# Redesigning a minibinder against a DUF1491 protein

The binder covers a stretch of β-sheet, with adjoining helices and loops, on a DUF1491 domain-containing protein from Alphaproteobacteria. This surface mixes nonpolar side chains with acidic and basic ones.

Target sequence: MRLRSDIFVSALIRRAEVQGAVAMLRRRGAAEAGAIFVKLDRLDGRAAVYGPAPQTEEPPEGVDRLFARVHAGDWLDPAEAEQRLKREIMFDPDLWIVEIEDPDGRVFVELAA

Starting binder, 93 residues: DAEALRRAIEGALDGPPPFDGYAEVYRLLRALVALEPDRAPALGERLLDRIDFYEDYRAGRAQPYTPEEKEQMKRAVRRLVARARALERARRR

In silico complex, binder last:
């Protein structure tokens, strides 16, 4: 059973806040099934963008969905992350964006291998 | 530069609420905290007032924010203001 995107996003933001990170809803997408993207900012010039993992991996038991970095390198600078997000929005205007600020680089979603 | 950041923040706070403007103003304010933490709290308080005002005003936009989503943004702004005040105190020592 897969959570609605609006519920997943709300839970993600609360999970990050409880663990001491700053999280905010940057862009509201389609409530039921909009794709979810996460921008992680380490606050030191390193950022990353995560989106839905390729459908070839099924989530483990107890995991609603998997995410993967959308870029080849480990990190983007903030301007590159913004440009990537602009391209994703142009491709799919119904997507959600959650922004997380965490110097330790935690993204608070389950990542695909 | 700090003067450009202040001008951009003030322009956004004086204008109508843009659909994605909360995140952009937040990022500008975060950059200002790094450069001039003593000037950031007053602008942060203005942003909080502007968000709170928007909770009572329903813009007919394609992607409206819910009251809970606005409150999440307020929490983030409050933390940023607190960080600015802590940095200001540390610099005075």
């Amino acid at each position: 059973m897969r959570l609605r995107s609006d519920i997943f996003v709300s839970a993600l933001i609360r999970r990050a806040e409880v663990q001491g990170a700053v999280a905010m809803l940057r862009r509201r997408g389609a409530a039921e099934a909009g794709a979810i993207f996460v921008k992680l900012d380490r606050l030191d010039g390193r950022a990353a963008v995560y989106g839905p993992a390729p459908q070839t991996e099924e989530p483990p038991e107890g995991v609603d969905r998997l995410f993967a970095r959308v870029h080849a390198g480990d990190w983007l600078d903030p301007a590159e992350a913004e440009q990537r997000l602009k391209r994703e929005i142009m491709f799919d205007p119904d997507l959600w964006i959650v922004e997380i600020e965490d110097p330790d680089g935690r993204v608070f979603v389950e990542l695909a291998a | 530069d700090a003067e450009a950041l202040r001008r951009a923040i003030e322009g956004a706070l004086d204008g109508p609420p843009p659909f994605d403007g909360y995140a952009e103003v937040y990022r500008l304010l975060r950059a200002l905290v790094a450069l001039e933490p003593d000037r950031a709290p007053a602008l942060g308080e203005r942003l909080l007032d502007r968000i709170d005002f928007y909770e009572d005003y329903r813009a007919g936009r394609a992607q409206p924010y819910t009251p809970e989503e606005k409150e999440q943004m307020k929490r983030a702004v409050r933390r940023l203001v607190a960080r600015a005040r802590a940095l200001e105190r540390a610099r005075r020592r």

All structures and binding effects here are computed predictions, not laboratory measurements. Residues belong to the binder unless marked as the target's.

## Trial 1: E69W/R79L

Problem: In helix 4, E69 touches target L25 and pairs with target R28, while R79 touches target V22 and hydrogen-bonds to the target backbone at G20 and A21. How does E69W/R79L fare?

Solution: Predicted affinity decreases sharply, and the starting design stays. No reliable binding arrangement emerges, possibly because nonpolar replacements cannot supply those polar links.

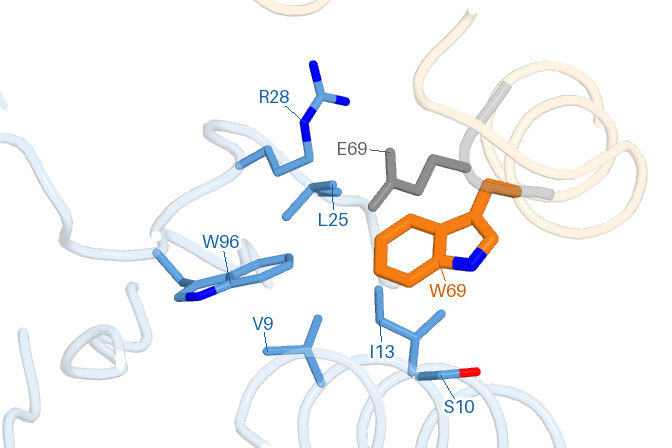
E69W near target I13, L25 and R28, with the old side chain gray, the new orange and target residues blue. The close-ups each come from a single predicted structure, whose polar contacts are dashed; a bond that most other predictions lack is treated as absent in the text.

## Trial 2: Q63H

Problem: Loop residue Q63 only grazes target R28. What does Q63H do?

Solution: It is expected to enhance affinity and is kept. H63 lies against target R28, G29 and A30 and hydrogen-bonds to target D94, while P64 and Y65 gain contacts with target R28. The polar ring probably helps seat the loop.

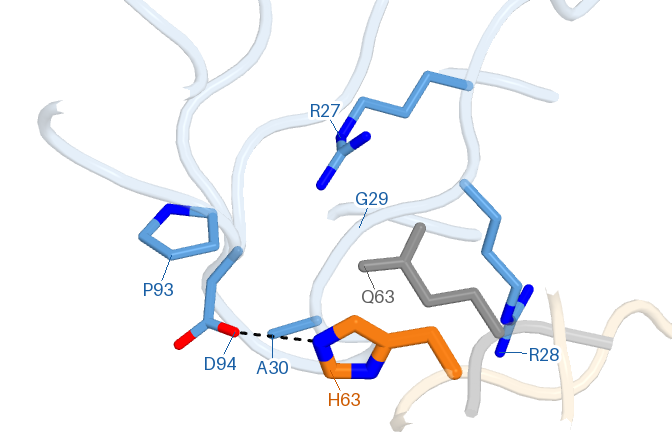
Q63H beside target R28, G29, A30 and D94.

## Trial 3: Y26R/R27S

Problem: In helix 2, Y26 rests on target M24 and hydrogen-bonds to target E101. R27 pairs with target E82 but lies near positively charged target R26. What follows from Y26R/R27S?

Solution: The design ranks far worse and is dropped. It cannot be placed confidently on the target; lost ring packing, a lost salt bridge or both may be responsible.

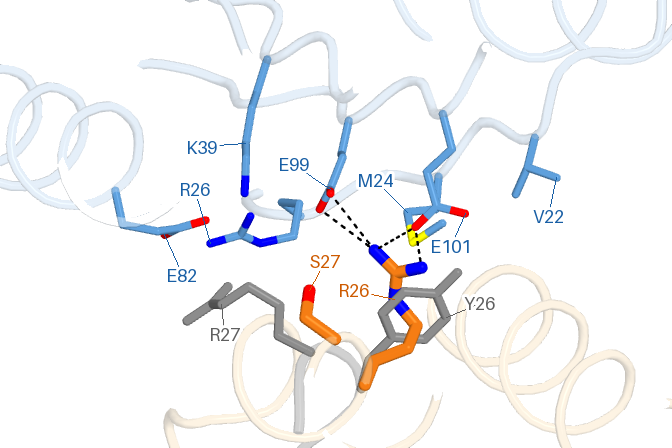
Y26R/R27S with target M24, R26, E82 and E101.

## Trial 4: D20E/A76P

Problem: Loop residue D20 pairs with target R26, close to acidic target E82. A76 in helix 4 touches target M24. How does D20E/A76P compare?

Solution: Predicted affinity increases, and both changes carry forward. E20 has no stable contact, P76 spans target V22 and M24, and Q72 gains a hydrogen bond to target S10. Although proline often strains helices, broader packing or relief of repulsion at position 20 may compensate.

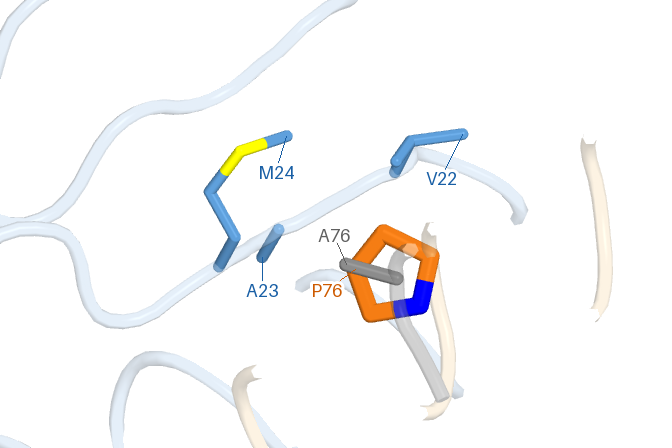
A76P beside target V22, A23 and M24.

## Trial 5: Y26K

Problem: Y26 contacts target M24 and E101. What happens with Y26K alone?

Solution: It is predicted to be very damaging, so tyrosine stays. K26 still touches target M24 and forms a salt bridge with target E101, while R27 loses its bridge to target E82. Complementary charge apparently cannot replace a broad, hydroxyl-bearing ring.

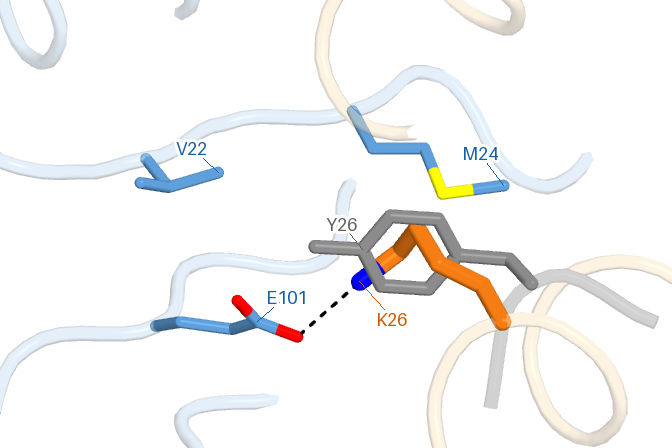
Y26K beside target V22, M24 and E101.

## Trial 6: Y26E/R61A

Problem: Y26 hydrogen-bonds to target E101, and loop residue R61 pairs with target D94. Where does Y26E/R61A rank?

Solution: It ranks far worse and is discarded. E26 still meets target M24 but puts negative charge beside target E101, and A61 makes no lasting contact. Repulsion, the missing ring and the lost salt bridge may all contribute.

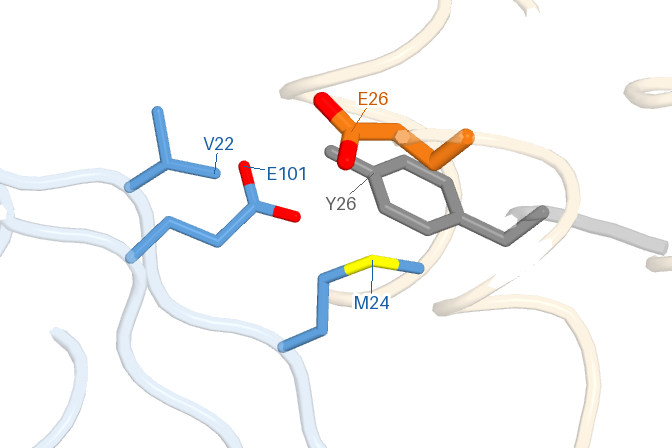
Y26E with target V22, M24 and E101.

## Trial 7: Y22D/R58N

Problem: Y22 in helix 2 lies against target M24 and R26. Loop residue R58 touches target R27, despite their like charges, and hydrogen-bonds to target R28's backbone. What does Y22D/R58N bring?

Solution: The pair is expected to reduce affinity greatly and is not kept. Neither new residue holds a target contact, plausibly because both are too short.

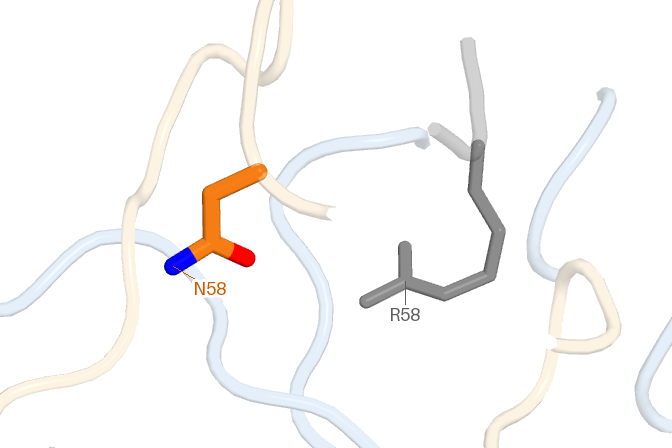
R58N, with the old binder overlaid on the new pose and no target residue near enough to draw.

## Trial 8: H63D/Y65L

Problem: In the best design so far, H63 only brushes target R28. Its loop neighbour Y65 touches target L25 and R28, hydrogen-bonding to the latter's backbone. How does H63D/Y65L fare?

Solution: It is predicted to be tolerated, without clear gain, and is not adopted. D63 grazes target R28 and L65 rests against it. The contacts do not explain why losing tyrosine costs so little.

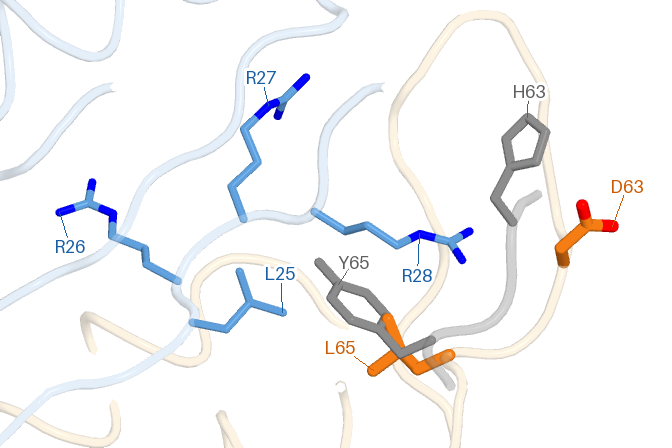
H63D/Y65L near target L25, R26, R27 and R28.

## Trial 9: Y26L/R27S

Problem: Y26 meets target M24 and E101, while R27 pairs with target E82 near target R26 and K39. What is the effect of Y26L/R27S?

Solution: Predicted affinity decreases steeply, and both changes are dropped. No dependable complex is modelled. Leucine lacks tyrosine's ring and hydroxyl, which may matter, though R27S could share the blame.

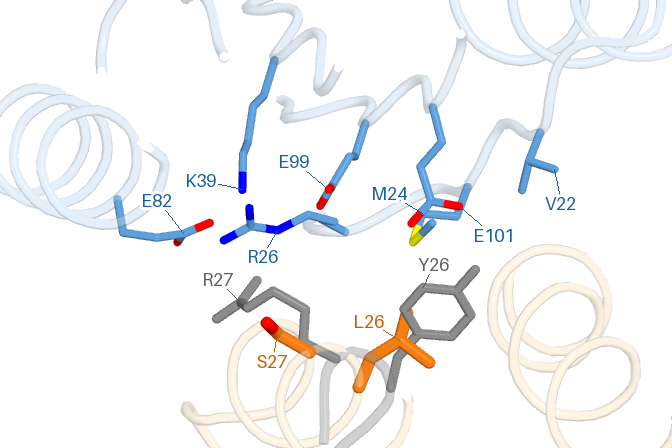
Y26L/R27S with target M24, K39, E82 and E101.

## Trial 10: A23Y/E69D

Problem: A23 in helix 2 touches target R26, and E69 contacts target L25 and R28. Where does A23Y/E69D rank?

Solution: It ranks better, becoming the best design so far. Y23 lies across target M24, R26 and E99 and hydrogen-bonds to target K39 and E99. D69 preserves the packing and salt bridge of E69. Tyrosine's reach plausibly helps, although R27 and R30 lose salt bridges and neither change is tested alone.

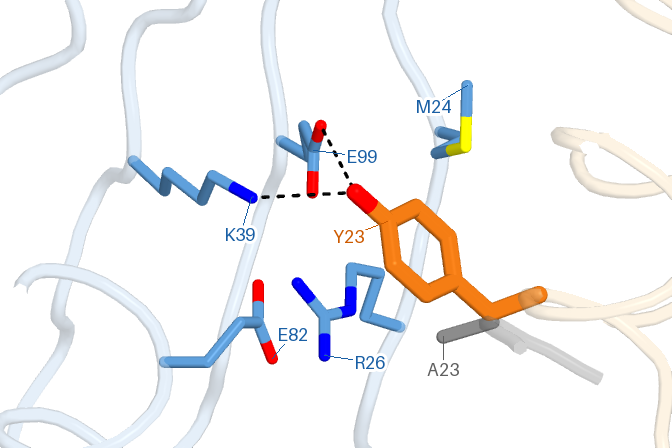
A23Y among target M24, R26, K39 and E99.

## Trial 11: Y26A/H63Y

Problem: Y26 engages target M24 and E101, and H63 again contacts target R28, G29, A30 and D94. What does Y26A/H63Y do?

Solution: A large decrease in affinity is predicted, so neither is kept. Y63 reproduces histidine's contacts, whereas A26 hardly reaches target M24 and loses target E101. Position 26 is the likelier cause.

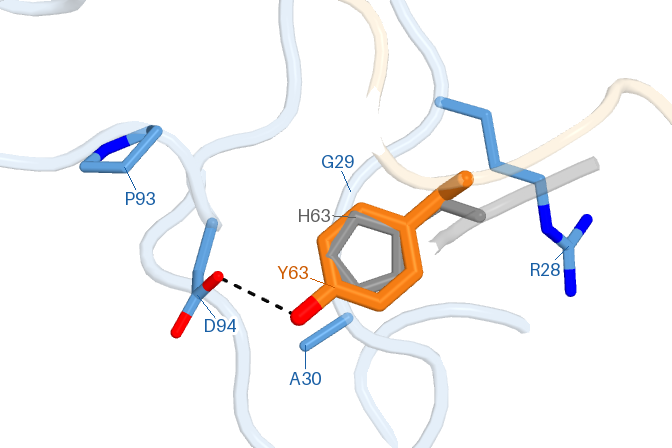
H63Y beside target R28, G29, A30 and D94.

## Trial 12: D56Y

Problem: Loop residue D56 forms a salt bridge with target R27. How does D56Y compare?

Solution: It is predicted to be highly damaging, and aspartate stays. Y56 leans on target R28 instead, while H63 loses contact with target R28 and G29. The ring probably crowds this site as well as removing the charge pair.

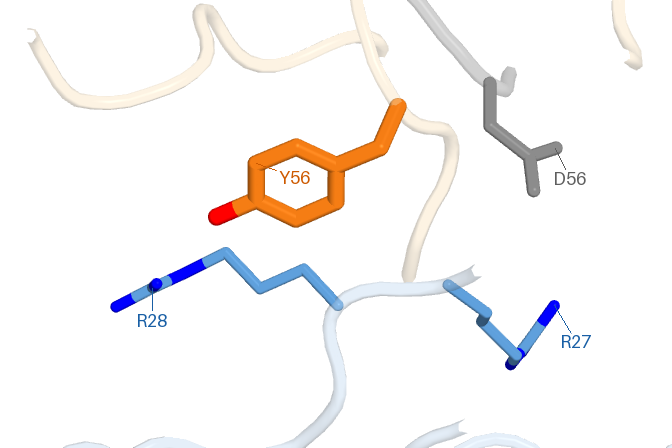
D56Y near target R27 and R28.

## Trial 13: Y22F/Y23A

Problem: Both tyrosines touch target M24, and Y23 also reaches target R26, K39 and E99. What follows from Y22F/Y23A?

Solution: This is expected to reduce affinity, so both tyrosines remain. F22 only skims target M24, and A23 retains just target R26. The result fits a useful role for Y23, though losing Y22's hydroxyl may contribute.

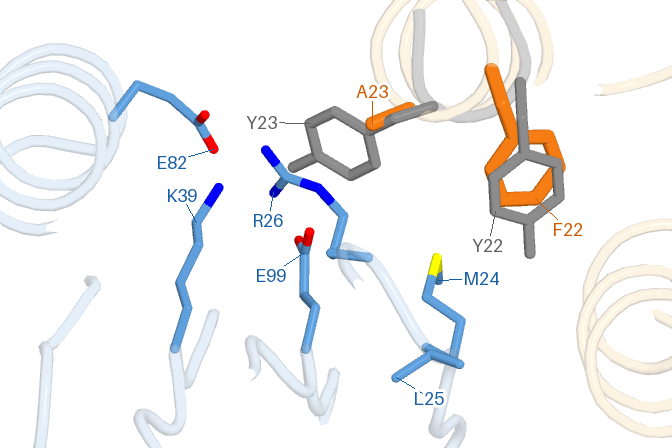
Y22F/Y23A with target M24, R26, K39 and E99.

## Trial 14: P76I

Problem: P76 sits against target V22 and M24. What happens with P76I?

Solution: The design ranks worse, and proline stays. I76 keeps target M24 but loses target V22, and Q72's hydrogen bond to target S10 disappears. Proline's compact ring may seat helix 4 better.

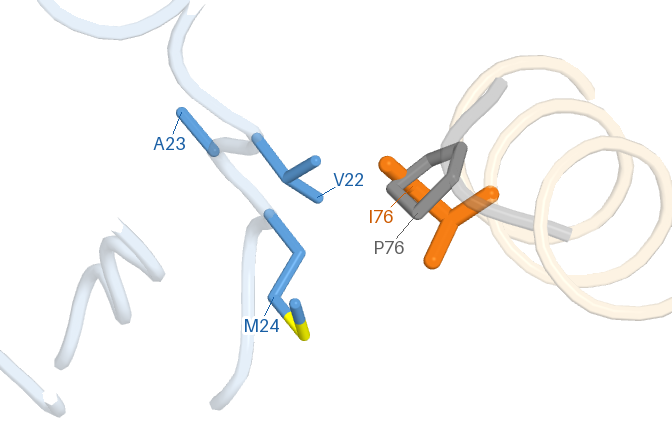
P76I beside target V22, A23 and M24.

## Trial 15: P64V/A86R

Problem: Loop residue P64 grazes target R28, and A86 in helix 4 has no stable target contact. How does P64V/A86R fare?

Solution: Predicted affinity is essentially unchanged, and neither is adopted. V64 hydrogen-bonds to target R28 through its own backbone, and R86 remains unengaged, suggesting that these side chains contribute little.

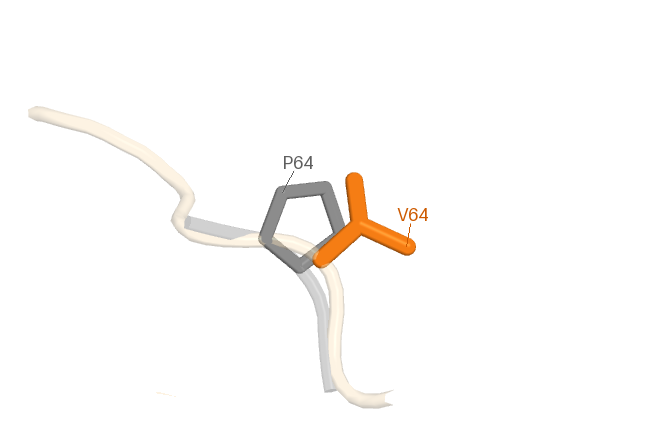
P64V, with no target residue close enough to draw.

## Trial 16: Q72S

Problem: Q72 in helix 4 hydrogen-bonds to target S10. What does Q72S do?

Solution: It ranks about the same, so glutamine stays. S72 loses that bond and lightly brushes target I13, A23 and L25. The bond therefore seems dispensable.

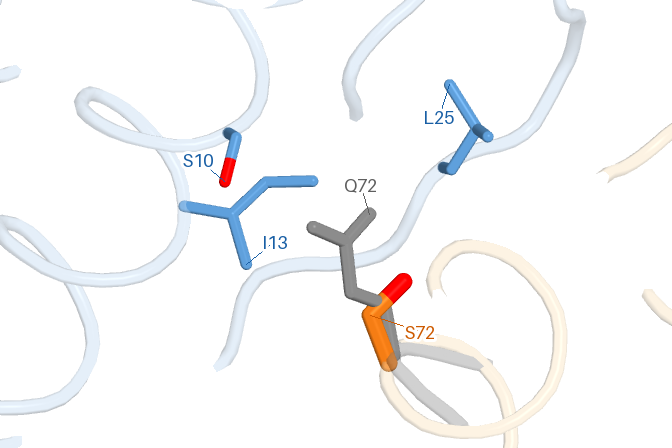
Q72S near target S10, I13 and L25.

## What this target wants from a binder

The overall best design carries D20E/A23Y/Q63H/E69D/A76P. It ranks far better than the start, with a confidently predicted interface.

Final sequence: DAEALRRAIEGALDGPPPFEGYYEVYRLLRALVALEPDRAPALGERLLDRIDFYEDYRAGRAHPYTPEDKEQMKRPVRRLVARARALERARRR

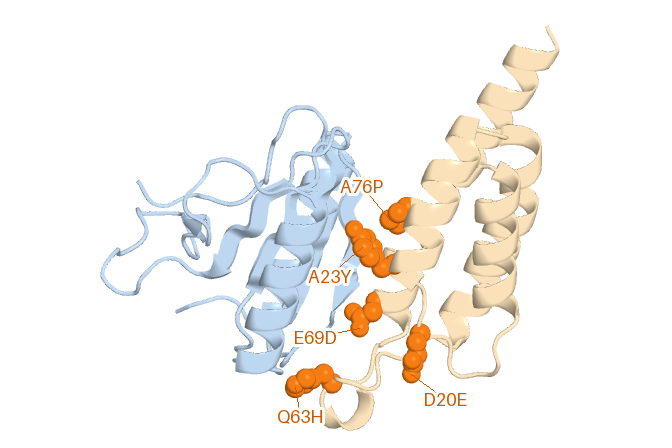
The final complex, with the target pale blue, the binder pale orange and side chains differing from the start as orange spheres.

In helix 2, the predictions favor tyrosines at 22, 23 and 26 around target M24, with Y23 and Y26 also hydrogen-bonding to the target's charged K39, E99 and E101. They favor an acid at 56 facing target R27 and a polar ring at 63 near target D94, though support for the ring is mixed. In helix 4, they favor compact proline at 76 and, on evidence from paired changes, an acid at 69 facing target R28 and arginine at 79 reaching the target backbone.

Positions 64, 65, 72 and 86 appear more forgiving. The predictions argue against a bulky ring at 56, shortening 22 and 58 together, making 69 and 79 both nonpolar and, most consistently, replacing Y26.